Interviewer: The target is a bacterial methylated-DNA--protein-cysteine methyltransferase: MDETWGTLRRATSARDGSRLQAAAVDGGPRTTGARRAGQPPATVASATAPGPIHTAWLDSPLGPLLAAACDEGIVLLEFGEPDRADAQLAALCRLVGAPLGAGDHPLLRRLAHELAEYFAGTRRSFTLPLVDPGSDFQRRVWRALRDIPYGETCSYAALAAAVGHPRACRAVGNANRQNRIAILIPCHRVVNQDGRLGGYGGGIWRKKWLLALERGHPPLK

The starting minibinder is: MSLEEWGKRGVKRILESVAEILGPEEVDDEDFEEQERFLERFRGLSEEERRLLREYREEYRRLRRRR

Computed backbone of the complex, before any changes:
Amino acid sequence: MDETWGTLRRATSARDGSRLQAAAVDGGPRTTGARRAGQPPATVASATAPGPIHTAWLDSPLGPLLAAACDEGIVLLEFGEPDRADAQLAALCRLVGAPLGAGDHPLLRRLAHELAEYFAGTRRSFTLPLVDPGSDFQRRVWRALRDIPYGETCSYAALAAAVGHPRACRAVGNANRQNRIAILIPCHRVVNQDGRLGGYGGGIWRKKWLLALERGHPPLK
Amino acid sequence: MSLEEWGKRGVKRILESVAEILGPEEVDDEDFEEQERFLERFRGLSEEERRLLREYREEYRRLRRRR
């Protein structure tokens, strides 16, 4: 009854006095088999070998995020599960052409800080460099995703048109789902033209939450 | 925070985070099912955690029915 709803309201009221903060942890990845069929050629990467990939588990109100960075930028940010992480990181290392590195990394510390501000509703854009290996088509889609403003959404059809392939909504949707850098590349901001959410790699409940957070904290002017 | 520390309070944190942002009309049974599957794969659920999930799910259903 009213007691039950009061419990839920008390939990929501507490957010005014608390801030959720991303924090580094140890852990694991997940793997997507579909990535193997379209991988960029290793020969392009062999011209300049990248440095090692450092990893961290970052805290979030929606569960831990597995993050990875090399000196060039963030290469992974996904909601993850500890028992899948080793396989996911092994696949990421093969894709990037770099081994795992030991220890902390300054880009992961910046990412943790910026994510804490984002989840608190005070940050609407990120300053981190991103490394986003993929096919030419995938990279066009992911670049276009970054143009969707905080607090706004874009249809799959509009995204397909924006990348120059207006009849390729299904392929655009597949590329959107294969984004490895959640939140920073805002794949959660793409919805169906009728407003239905479609899918999200981290689960529709997280997509609902992220969209609602952003609606509650619109940009100034 | 470590994964071990998160695992000790993760169910409550997710339920509170959802309640902070989403109202009862925005959370359906499938959302609770997805959350539960995630938590089971993460490290499993204790008896207390299963009870907490059931209580929140029933509270959401009750609030939707009264409206």

Designer: All structures and outcomes here come from comparing computed predictions, not from measurements.

Interviewer: What does D31V do in the first round?

Designer: It is predicted to weaken binding, so the starting design remains the reference, our best so far. The binder's Asp31, in helix 2, lies against the target's Trp205 and forms a salt bridge with its Lys208. Valine touches both but has no charge, and the pose shifts. The lost pairing probably explains the cost.

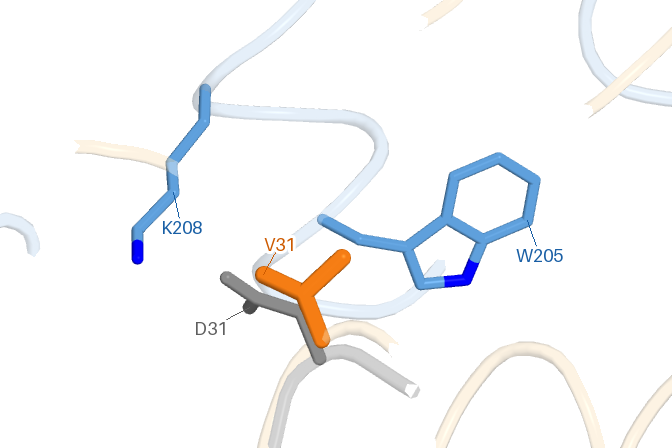
D31V beside target Trp205 and Lys208, with the old side chain gray, the new one orange and target residues blue. Here and below, any dashes link polar atoms that lie close in one sampled model; the description keeps to bonds found in a majority of the models.

Interviewer: What about V18I/Q35A?

Designer: Predicted binding is about the same, and neither edit is kept. Both positions, in helices 1 and 2, still touch the target's Trp205. The binder shifts, gaining contacts with target Trp57, Gly203 and Arg206 while its Asp28 loses a salt bridge to target Lys208. These changes may cancel out.

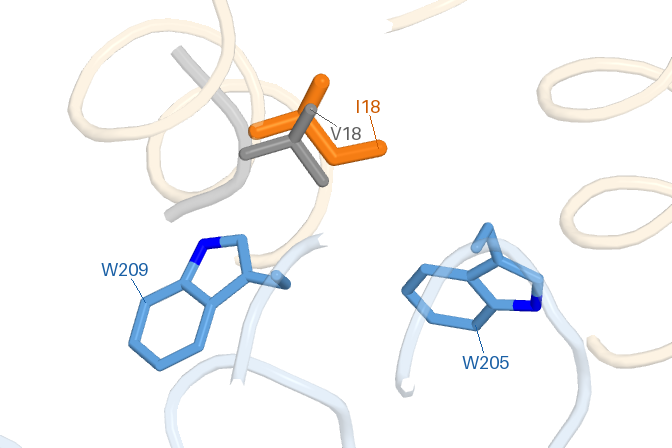
V18I in overlay, with target Trp205 and Trp209.

Interviewer: And R13P?

Designer: That is predicted to weaken binding greatly. The binder's Arg13 pairs with the target's Asp59, whereas proline makes no lasting contact and the pose moves. Proline also lacks a backbone amide hydrogen, so it may disrupt helix 1.

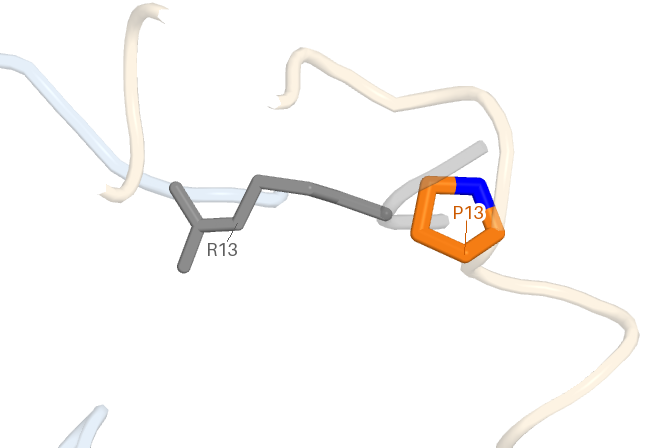
R13P in overlay, with no target residue near enough to draw.

Interviewer: How does L22F/E34D fare?

Designer: Binding is expected to weaken sharply. The binder's loop residue Leu22 rests on target Lys208 and Trp209, while its Glu34, in helix 2, hydrogen-bonds to the backbone of target Ile204. The variant cannot be placed reliably. Phenylalanine may be too bulky, or aspartate too short, but the effects cannot be separated.

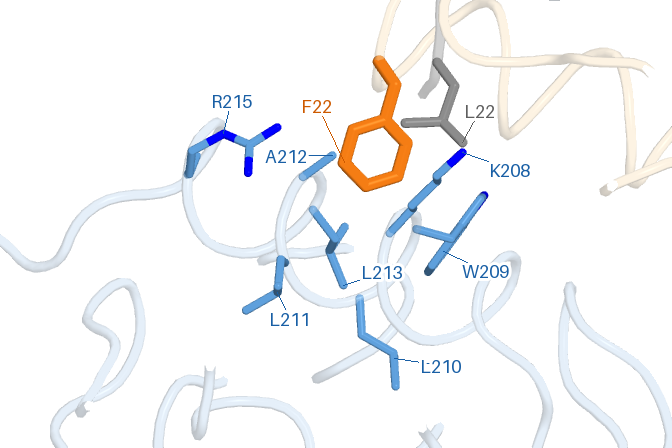
L22F laid onto the reference pose, near target Lys208, Trp209 and Ala212.

Interviewer: What happens with R13Y/I21V?

Designer: The pair is predicted to weaken binding. In the binder's helix 1, Tyr13 leans on target Pro61 instead of pairing with target Asp59, which the binder's Arg9 takes up as the pose shifts. The binder's Ile21 covers a hydrophobic target patch of Trp209, Ala212 and Leu213; the smaller valine loses Leu213, though it gains target His217. Either edit could be responsible.

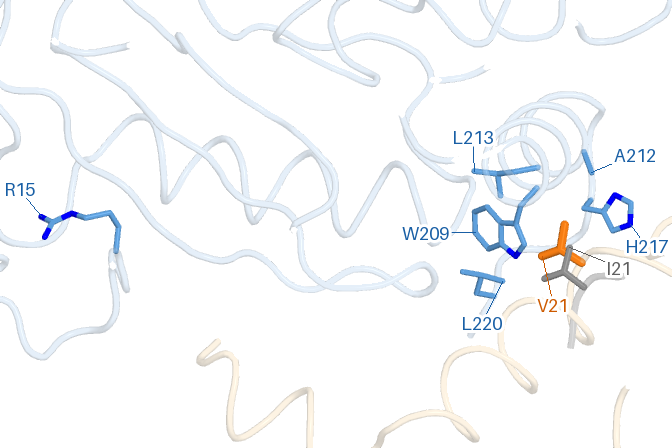
I21V with target Trp209, Ala212, Leu213 and His217.

Interviewer: How about F38M?

Designer: It is predicted to weaken binding greatly, so the starting design is still the reference. The binder's Phe38, in helix 2, lies against target Glu81, and with methionine no dependable pose emerges. A flexible chain may be a poor substitute for a broad, rigid ring.

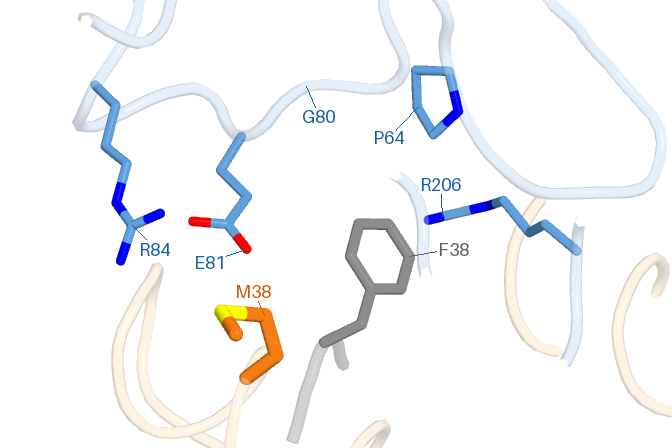
F38M laid onto the reference pose, near target Pro64, Glu81 and Arg206.

Interviewer: What does E20R do?

Designer: It is predicted to strengthen binding, and this variant becomes the reference. In the binder's helix 1, Glu20 only grazes the target's Thr12 and Arg15, and Arg20 only brushes the target's Trp209 and His217. The charge flips from negative to positive, but such faint contacts don't explain the gain.

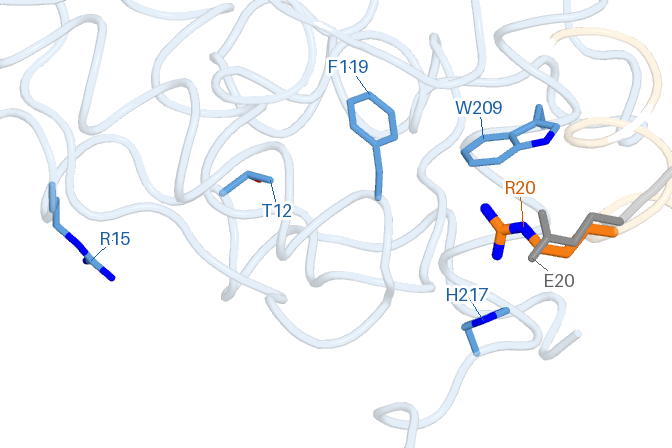
E20R with target Thr12, Arg15, Trp209 and His217.

Interviewer: And R20W?

Designer: Predicted binding weakens greatly, so the binder keeps Arg20. The arginine hardly meets the target, yet with tryptophan the binder has no settled placement. A large hydrophobic ring may suit this edge position less well than either charged side chain.

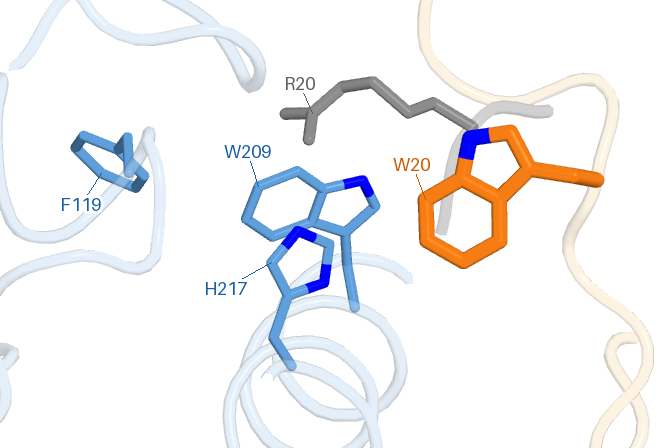
R20W laid onto the reference pose, near target Phe119, Trp209 and His217.

Interviewer: What comes of R13S/I21V?

Designer: Weaker binding is predicted. The binder's Ser13 only skims target Pro61, and its Arg9 again takes over target Asp59 in a shifted pose. Its Val21 again misses target Leu213, and its Ser17 stops resting on target Trp209. As with R13Y/I21V, the two positions change together, so the cause is not isolated.

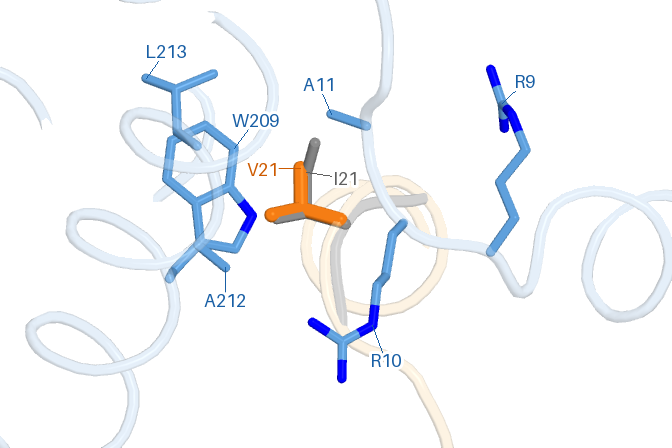
I21V in overlay, with target Trp209, Ala212 and Leu213.

Interviewer: How about R41Q?

Designer: Modelled binding is essentially unchanged, and the reference stands. The binder's Arg41, in helix 2, forms a salt bridge with target Glu81 but sits near the positive target Arg84. Glutamine still touches Glu81 as the pose shifts. Losing an attraction and a repulsion together may balance out.

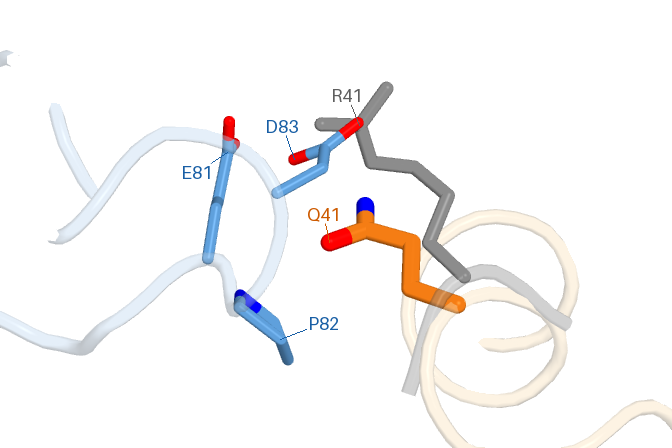
R41Q in overlay, with target Glu81, Pro82 and Asp83.

Interviewer: What does R13K/E26H give?

Designer: It is predicted to weaken binding severely, leaving the pose uncertain. Lysine keeps the charge of binder Arg13 but has less reach toward target Asp59. The binder's loop residue Glu26 makes a backbone hydrogen bond with target Lys208 and a salt bridge with target Arg215, and histidine lacks its negative charge. Either change could matter.

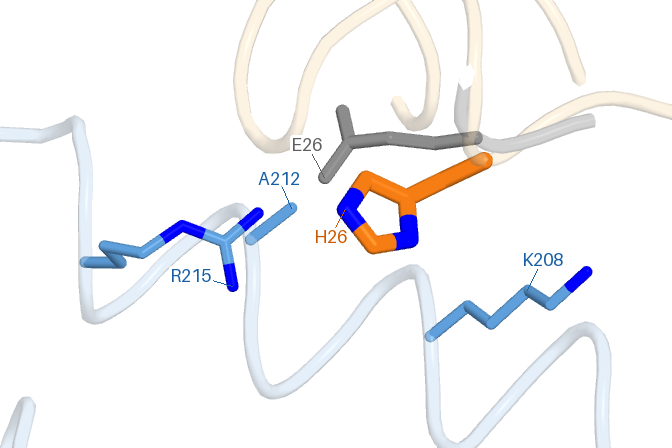
E26H laid onto the reference pose, near target Lys208, Ala212 and Arg215.

Interviewer: And L3I/W6R?

Designer: Much weaker binding is expected. Early in the binder's helix 1, Leu3 nestles against target Trp57, Pro64 and Pro82, while binder Trp6 covers target Gly63 and Pro64. The variant has no trustworthy pose. Isoleucine branches differently, and arginine brings charge to a largely nonpolar surface, so either might spoil the fit.

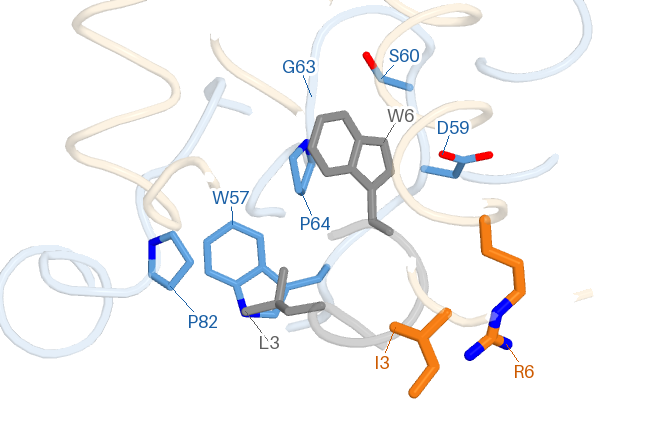
L3I/W6R laid onto the reference pose, near target Trp57, Gly63, Pro64 and Pro82.

Interviewer: What happens with S17T/E34Q?

Designer: The prediction is a large weakening of binding, with no clear placement. The binder's Ser17, in helix 1, touches target Pro61 and Trp209 and hydrogen-bonds with both, so threonine's extra methyl may crowd them. The binder's Glu34 hydrogen-bonds to the backbone of target Ile204 and Trp205, which neutral glutamine might do less well. Each edit's share is unknown.

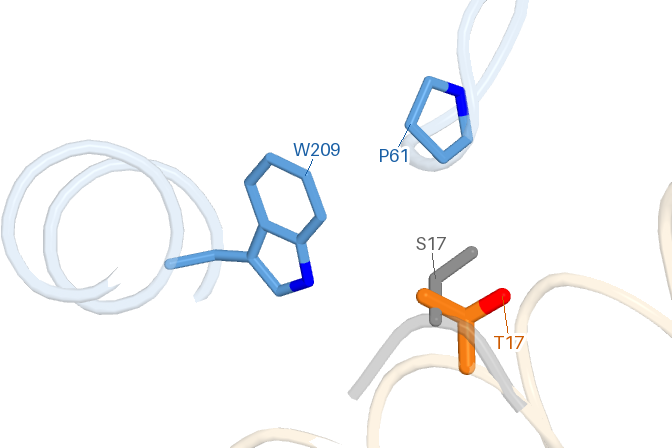
S17T laid onto the reference pose, near target Pro61 and Trp209.

Interviewer: How does I21W fare?

Designer: It is predicted to weaken binding greatly. Where isoleucine spans target Trp209, Ala212 and Leu213, tryptophan reaches only Ala212. The binder moves, and its Asp28 parts from target Lys208. The ring seems too large for this patch.

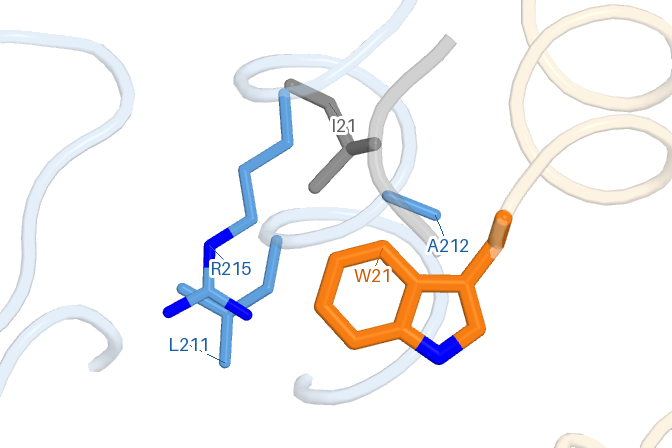
I21W in overlay, with target Leu211, Ala212 and Arg215.

Interviewer: What about Q35M/F38W?

Designer: Together they are predicted to strengthen binding, and both join the reference. In the binder's helix 2, Met35 keeps glutamine's contact with target Trp205. Binder Phe38 touches target Gly63 in the outgoing reference, whereas Trp38 lies against target Glu81 and Arg206. The binder's Ile14 gains target Gly63 and its Glu34 gains target Gly203, although its Asp28 salt bridge goes. A greasier side chain and a broader ring may fill the interface better, but neither can be credited alone.

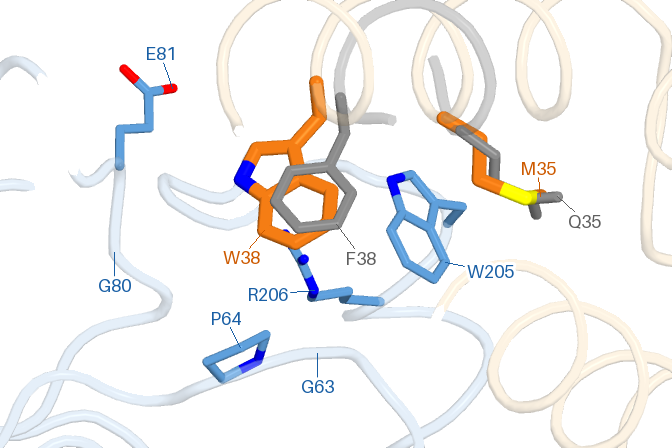
Q35M/F38W with target Gly63, Glu81, Trp205 and Arg206.

Interviewer: Which design is best overall?

Designer: The one carrying E20R/Q35M/F38W, predicted to bind far more strongly than the start and with a confidently modelled interface: MSLEEWGKRGVKRILESVARILGPEEVDDEDFEEMERWLERFRGLSEEERRLLREYREEYRRLRRRR

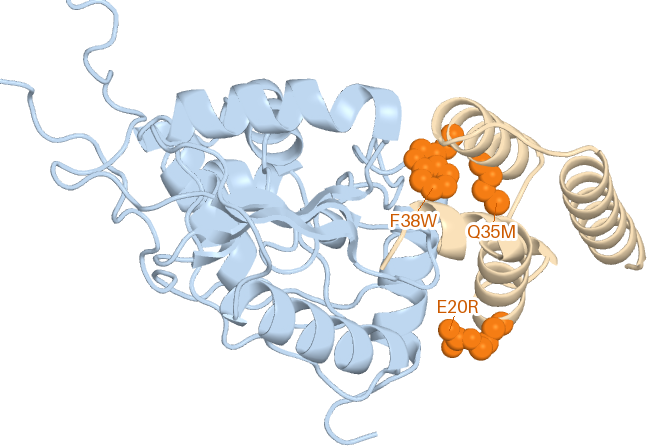
The final complex, with the target pale blue, the binder pale orange and side chains that differ from the start as orange spheres.

Interviewer: What does this target want from a binder?

Designer: The predictions favor nonpolar cover on two target surfaces. The binder's Leu3, Trp6 and Phe42 gather around target Pro64, while its Ile14, Val18, Ile21, Leu22 and Met35 line the target helix bearing Trp205 and Trp209. On the binder, position 21 seems to want a medium-sized hydrophobic side chain, 38 an aromatic ring, and 20 arginine.

They also favor keeping the binder's polar anchors: Arg13 for target Asp59, Asp31 for target Lys208, and probably a small Ser17 and a long, acidic Glu34 for the target's backbone, though those two change only alongside other edits. The salt bridges from binder Asp28 and Arg41 look dispensable. The predictions argue against proline within helix 1, tryptophan at 20 or 21, and giving up the charge at 31 or the ring at 38.